Mutations in a nanobody against a DUF192 domain-containing protein

The target was a DUF192 domain-containing protein from an Actinomycetota bacterium.

Target sequence: MRVDHQVQPSVGVRASGRLRFSVTAPHCQGQLRLMVLDREGRVQHRMPLDPRGVRTPLQLTGFPRGEVFLVCAFCEDELVWSAPVLAG

Starting nanobody, numbered sequentially along the chain: QVQLQESGGGLVQAGGSLRLSCAASGGTFSSYNAAWFRQAPGKAREFAAGISGDGGSTDYEDSVKGRFTISRDNAKNTMYLQMNSLKPEDTAVYYCAASRIEGSFYRAIKRISRYWGKGTQVTVSS

The predicted pose of the binder on its target:
Amino acid sequence: MRVDHQVQPSVGVRASGRLRFSVTAPHCQGQLRLMVLDREGRVQHRMPLDPRGVRTPLQLTGFPRGEVFLVCAFCEDELVWSAPVLAG
Amino acid sequence: QVQLQESGGGLVQAGGSLRLSCAASGGTFSSYNAAWFRQAPGKAREFAAGISGDGGSTDYEDSVKGRFTISRDNAKNTMYLQMNSLKPEDTAVYYCAASRIEGSFYRAIKRISRYWGKGTQVTVSS
Repeated sequence: MRVDHQVQPSVGVRASGRLRFSVTAPHCQGQLRLMVLDREGRVQHRMPLDPRGVRTPLQLTGFPRGEVFLVCAFCEDELVWSAPVLAG
Repeated sequence: QVQLQESGGGLVQAGGSLRLSCAASGGTFSSYNAAWFRQAPGKAREFAAGISGDGGSTDYEDSVKGRFTISRDNAKNTMYLQMNSLKPEDTAVYYCAASRIEGSFYRAIKRISRYWGKGTQVTVSS
């Protein structure tokens, strides 16, 4: 199943790139959250992650093609998974 | 989990040099990207320099580029910051931080790491 999430780009720029990834984090006994960061450490997107969505392919839209973003998963406040993802 | 301890801070005259160390224990430091952050009085903690786990990639905040050099010795589980041509505006508490993140996202360590040293004071007099 494909899950599409739209992220608004910066003002005046239309970004058509997508981040495609699967979170492979270990079991979380609490709230699971995603955070997407750029290379400057600026947060581009936050979302809750349904535990049933772990290991399911995810797709976030609205990112500039050719740029790499850090996708992080937190269990409560603990980083449990991360990956660099190229927008394509 | 890794534990971090900074050392090497002190008082130095403008134009002088200091070398900070960040000793890591409780884990394999080479699997962590690491960075130095600094906090001047009344200001937010800001990125100074970062380095990849294998030491092959580095990045610097613009105001320290050319004057500061980050390095690491993974055999000693230690990261260093060589600070040359010090200026009064370099006065701050310097913190080391580390995270098991992939890629060259050193600035992101501030937002995502829970592993920080307690800091070492650097004071640069006029």

All structures and effects on binding described here came from computational predictions of the complex, and none was measured.

The first variant, Lys110→Glu in the nanobody's CDR3 loop, came out ahead of the starting design in the prediction and became the baseline. Neither side chain made a lasting contact with the target, although the nanobody's Glu102 now rested against target Ser82. The charge reversal may have acted indirectly, through the loop's shape or overall charge, but the contacts did not establish a cause.

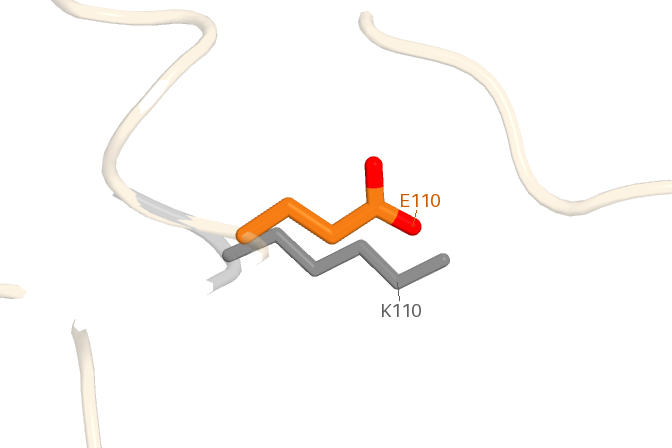
Lys110→Glu, with the old side chain in gray and the new in orange; target residues, blue in the close-ups, are too distant to appear here. Only one of the repeated predictions is pictured each time, with dashes for its possible hydrogen bonds; the text goes by what most predictions agree on, which may be fewer bonds.

Ile112→Arg together with Arg114→Val was predicted to diminish binding sharply. In the baseline, Ile112 lay on a hydrophobic patch formed by the target's strand residues Leu37, Cys72, Phe74 and Leu79, while Arg114 lay against target Asp77. The variant could not be placed reliably on the target. Putting a charge on a nonpolar surface and removing one beside an acid were both plausible causes.

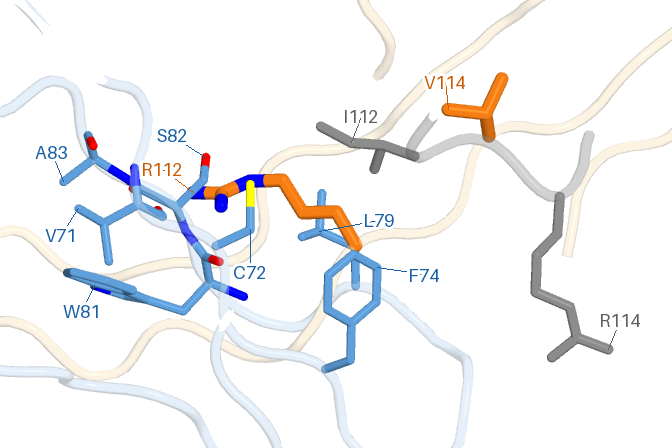
Ile112→Arg and Arg114→Val laid onto the earlier design's pose, with target Cys72, Phe74, Leu79 and their neighbors.

Ala108→Asp with Arg114→Lys fell far behind the baseline in the prediction, and its binding position was uncertain. Ala108 had only grazed target Leu37, Gly41 and Leu70, a largely nonpolar setting that would offer a carboxylate little compensation for shedding water. Lysine kept the positive charge that had faced target Asp77 but lacked arginine's broad guanidinium group. The two effects could not be separated.

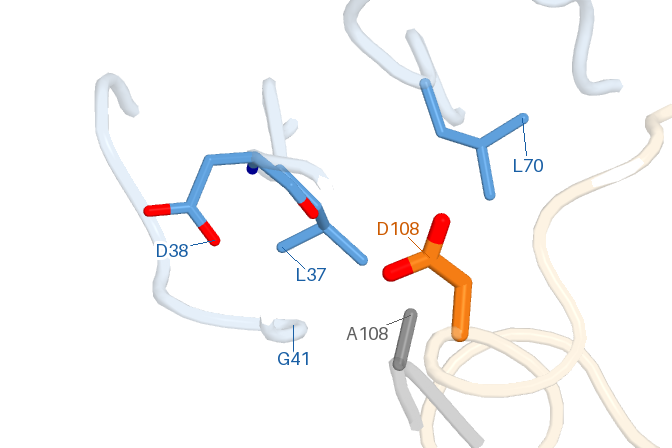
Ala108→Asp beside target Leu37, Asp38, Gly41 and Leu70.

Phe105→Leu was predicted to destabilize the complex severely. The phenylalanine had spanned the target's loop residues Asp38 and Arg39 and its strand residues Val68, Phe69 and Leu70. Leucine no longer reached Asp38 or Val68, and the hydrogen bond from nanobody Tyr115 to target Glu78 also disappeared. Hydrophobicity alone seemed insufficient at a site that the larger, flat ring covered more fully.

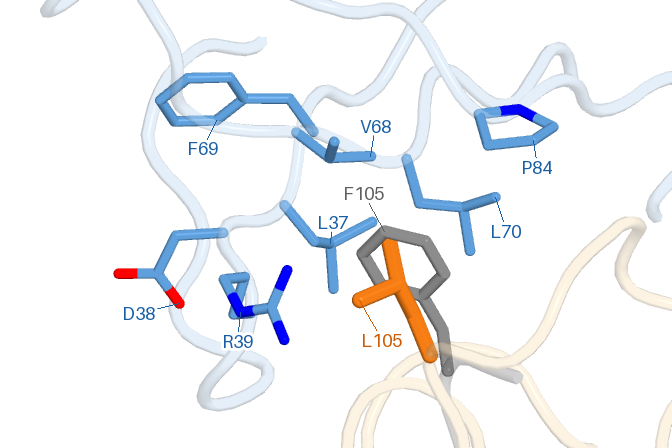
Phe105→Leu among target Asp38, Arg39, Val68, Phe69 and Leu70.

Ile101→Ser with Tyr115→Lys left predicted binding about level, and the baseline was kept. Ile101 had packed against target Leu70, whereas serine only brushed Leu70, Leu79 and Ser82. Lysine gave up the tyrosine's packing and hydrogen bond with target Glu78 and found no stable partner. Neither original side chain appeared essential, though one mutation could have offset the other.

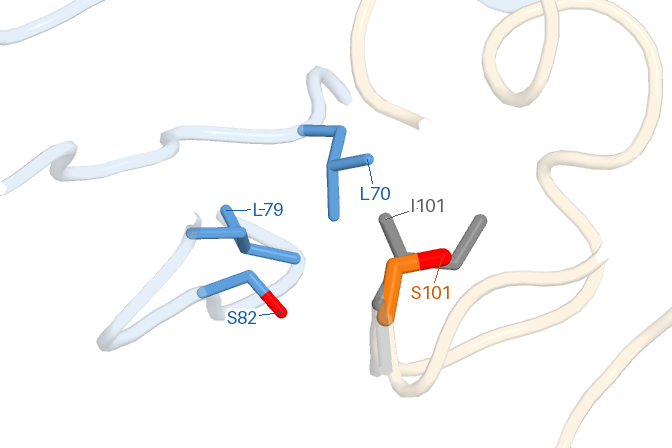
Ile101→Ser near target Leu70, Leu79 and Ser82.

Ser104→Asp was predicted to boost binding and joined Glu110 in the baseline. The serine had no regular partner on the target, but aspartate formed a salt bridge with target Arg39, and nanobody Ala108 settled against target Leu37. The new charge pair was the likeliest source of the gain, since it engaged an arginine that the neighboring Phe105 already touched.

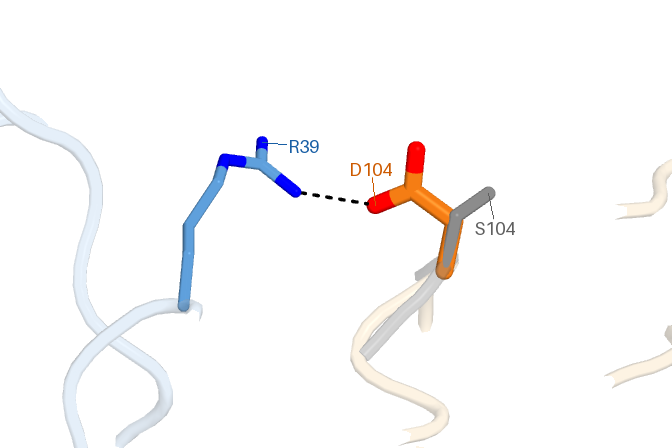
Ser104→Asp with target Arg39.

The prediction put Glu102→Trp with Arg107→Tyr far behind, with no dependable arrangement of the complex. Glu102 had rested on target Ser82 and hydrogen-bonded to it through the backbone, and Arg107 had both packed against target Glu40 and formed a salt bridge with it. Tyrosine could not supply that charge, and tryptophan may have been too bulky beside the strand. Either could have accounted for the loss.

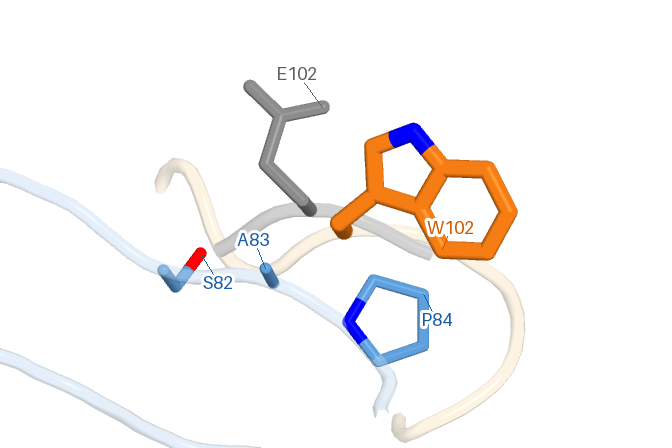
Glu102→Trp beside target Ser82, Ala83 and Pro84.

Ser99→Thr came out behind in the prediction and was dropped. Both residues made only glancing contact with target Leu79. Elsewhere, nanobody Glu102 gained packing on target Pro84, and nanobody Arg111 came close to the like-charged target Arg46. The added methyl group may have nudged the loop toward that repulsion, but nothing at position 99 itself explained the result.

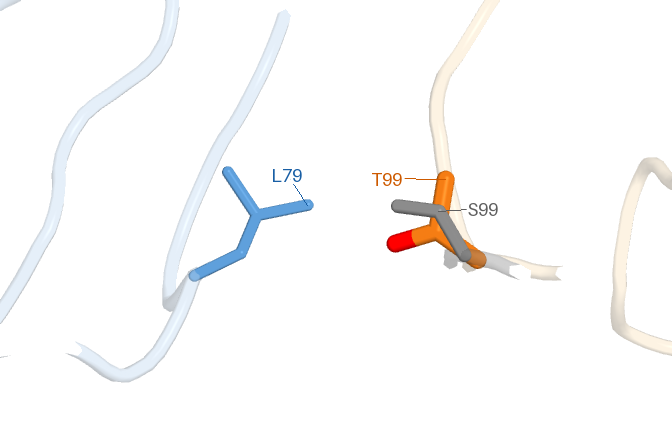
Ser99→Thr near target Leu79.

Asp104→Glu with Phe105→Tyr was predicted to diminish binding greatly. Although it had the same charge, the longer glutamate did not hold the salt bridge to target Arg39. Tyrosine kept target Arg39 and Leu70 and reached Pro84, but left Asp38, Val68 and Phe69. Nanobody Ala108 also came off target Leu37, while Tyr115 gained packing on target Glu78. This region seemed sensitive to exact side-chain shape, though neither conservative mutation could be blamed individually.

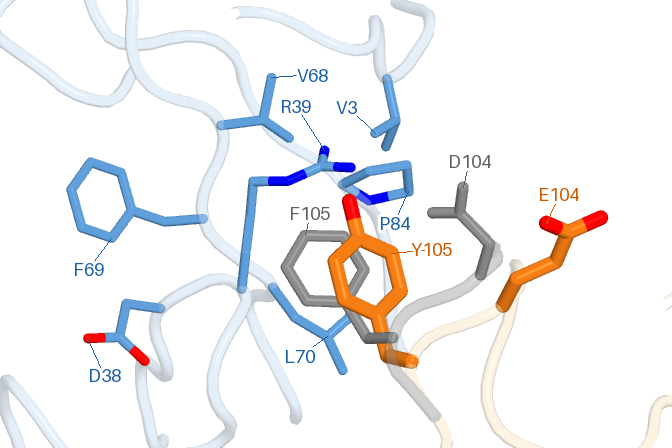
Asp104→Glu and Phe105→Tyr with target Asp38, Arg39, Val68, Phe69, Leu70 and Pro84.

Phe105→Leu, now on the baseline containing Asp104, was predicted to destabilize the complex, though less severely than before. Leucine again held target Arg39, Phe69 and Leu70 while missing Asp38 and Val68. Seeing the same loss in both backgrounds strengthened the inference that the ring's coverage mattered.

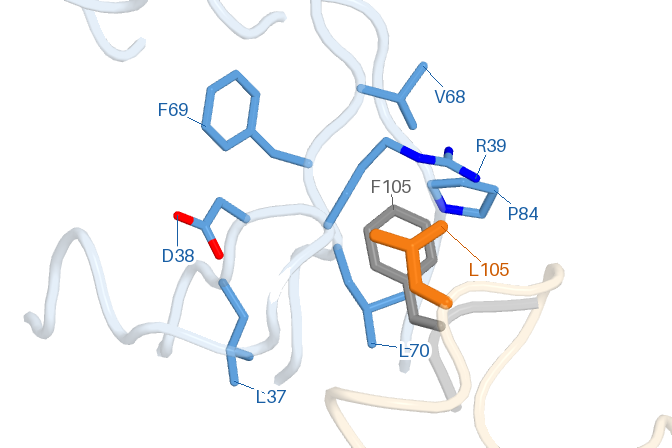
Phe105→Leu in the Asp104 background, with target Asp38, Arg39, Val68, Phe69 and Leu70.

Asp104→Val with Tyr115→His finished well behind the baseline in the prediction, by a large margin. Valine exchanged the salt bridge for a faint touch on target Arg39, and histidine lost the tyrosine's already marginal contact with target Glu78. Nanobody Ala108 and Arg111 both left target Leu37, Arg111 approached target Arg46, and Glu102 picked up target Ala83. The missing salt bridge was the stronger suspect, given the earlier gain from aspartate alone.

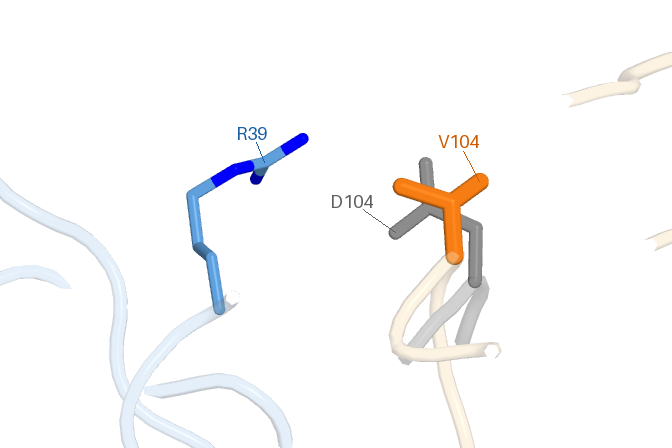
Asp104→Val beside target Arg39.

Ile101→Phe made no appreciable difference to predicted binding and was not adopted. The ring packed against target Leu70 as isoleucine had. Nanobody Glu102 lost its backbone hydrogen bond and packing with target Ser82, while Arg114 gained contact with target Glu78. Position 101 apparently had room for a larger hydrophobic group but drew no net benefit from it.

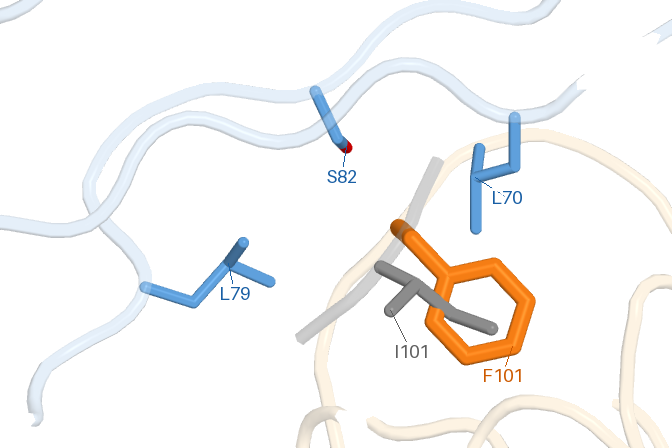
Ile101→Phe with target Leu70, Leu79 and Ser82.

A large drop in predicted binding followed Ile112→Phe. Phenylalanine touched the same target residues, Leu37, Cys72 and Phe74, but nanobody Ala108 lost target Leu37 and Arg114 lost target Asp77. A new hydrogen bond from nanobody Arg111 to the backbone of target Gly41 did not make up the difference. The ring was probably too large for this patch and displaced the surrounding loop.

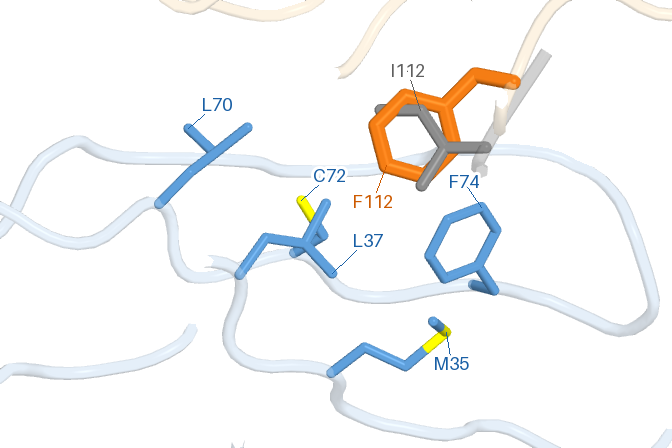
Ile112→Phe against target Met35, Leu37, Leu70, Cys72 and Phe74.

Arg111→Lys with Ile112→Val was predicted to stabilize the complex, and both mutations entered the baseline. Lysine packed on target Leu37 and Val43 as arginine had, presumably through its aliphatic stem. Valine kept target Leu37 and Phe74 but no longer reached Cys72. Slimmer side chains may have let the loop sit more comfortably, although the contacts showed no obvious gain and neither mutation was tested alone.

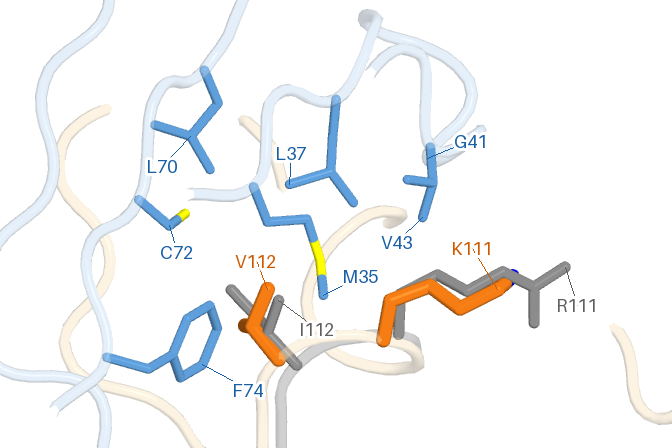
Arg111→Lys and Ile112→Val with target Leu37, Val43, Cys72, Phe74 and nearby residues.

Ile101→Tyr with Arg107→Phe came out far behind in the prediction, which could not settle on a position for the nanobody. Ile101 had contacted target Leu70, and Arg107 had paired with target Glu40. Because phenylalanine had been tolerated at 101, the removal of the positive charge at 107 looked the more likely cause, but a penalty from the tyrosine hydroxyl could not be excluded.

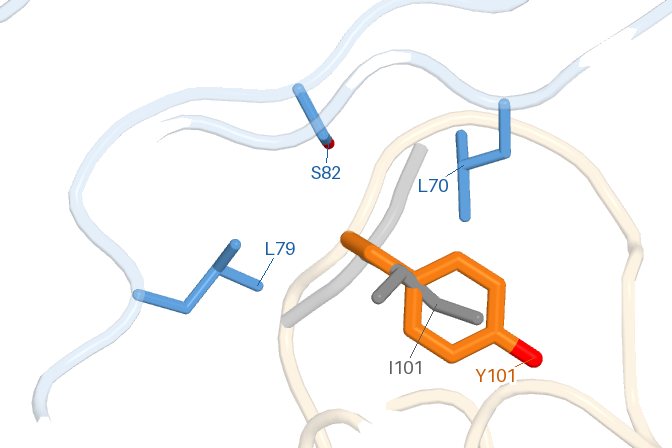
Ile101→Tyr near target Leu70, Leu79 and Ser82.

Arg107→Ser with Arg114→Asn was predicted to diminish binding drastically, and the nanobody shifted on the target. Arg107 had formed a salt bridge with target Glu40, while Arg114 had lain against target Asp77 and Glu78 and formed a salt bridge with the latter. Neither short, neutral replacement kept a consistent contact. The arginines probably helped hold the loop between these acidic sites, though their individual shares remained unknown.

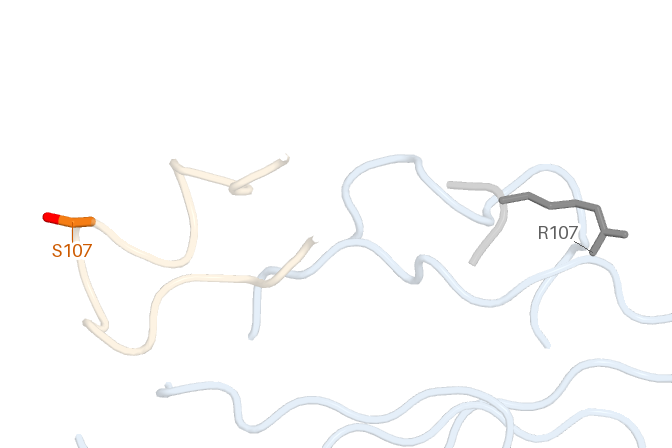
Arg107→Ser with the old nanobody laid onto the new pose and no target residue near enough to draw.

With Glu102→Gln, predicted binding was essentially unchanged, and the baseline stayed as it was. Glutamine preserved both the packing and the backbone hydrogen bond with target Ser82. The negative charge therefore seemed dispensable, as would be expected for an interaction made through the backbone.

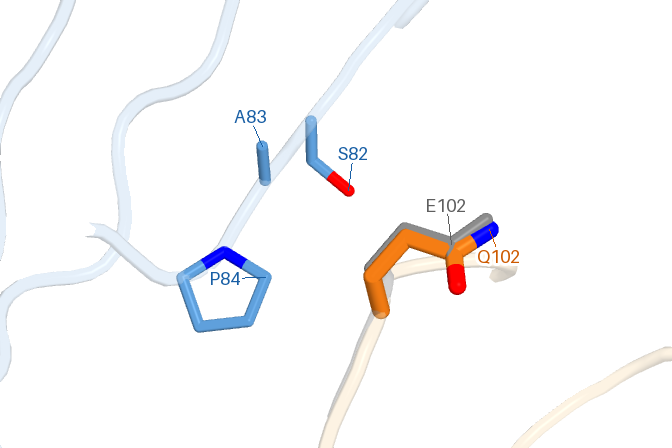
Glu102→Gln beside target Ser82, Ala83 and Pro84.

The best design carried Ser104→Asp, Lys110→Glu, Arg111→Lys and Ile112→Val. It came out far ahead of the starting nanobody in the prediction, with a confidently modelled interface formed by CDR3.

Final sequence: QVQLQESGGGLVQAGGSLRLSCAASGGTFSSYNAAWFRQAPGKAREFAAGISGDGGSTDYEDSVKGRFTISRDNAKNTMYLQMNSLKPEDTAVYYCAASRIEGDFYRAIEKVSRYWGKGTQVTVSS

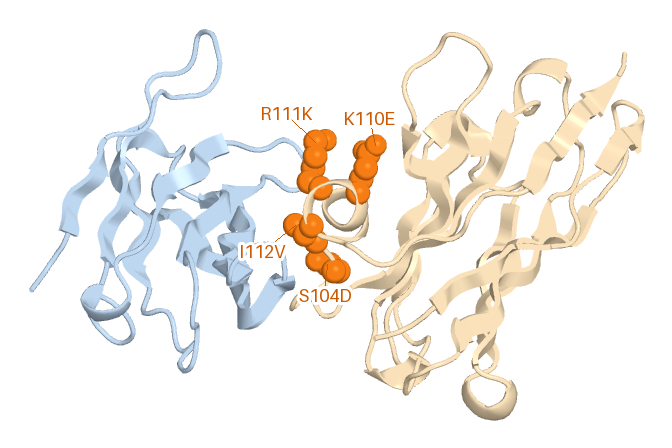
The final complex, with the target in pale blue, the nanobody in pale orange and the side chains that differ from the start as orange spheres.

Overall, the predictions favored closely fitted hydrophobic side chains on the target's strands, flanked by complementary charges. Nanobody position 105 did best with phenylalanine, covering target Val68, Phe69 and Leu70 and the adjoining Asp38 and Arg39. Position 112 suited a compact aliphatic residue, valine or isoleucine, against target Leu37 and Phe74, supported by Ala108 on Leu37 and Lys111 on Leu37 and Val43. The favored charges were Asp104 opposite target Arg39, Arg107 opposite target Glu40, and Arg114 beside target Asp77 and Glu78, although the evidence for both arginines came only from paired mutations. Glutamate was preferred to lysine at 110 despite making no steady contact. Nanobody positions 101, 102 and 115 appeared more permissive, each accepting at least one substitution without a predicted loss.

The predictions argued against leucine at 105, phenylalanine at 112 and threonine at 99. Less directly, they disfavored charged residues at 108 or 112, tyrosine at 105, and any replacement of the salt-bridging side chains at 104, 107 and 114, even one that kept the charge.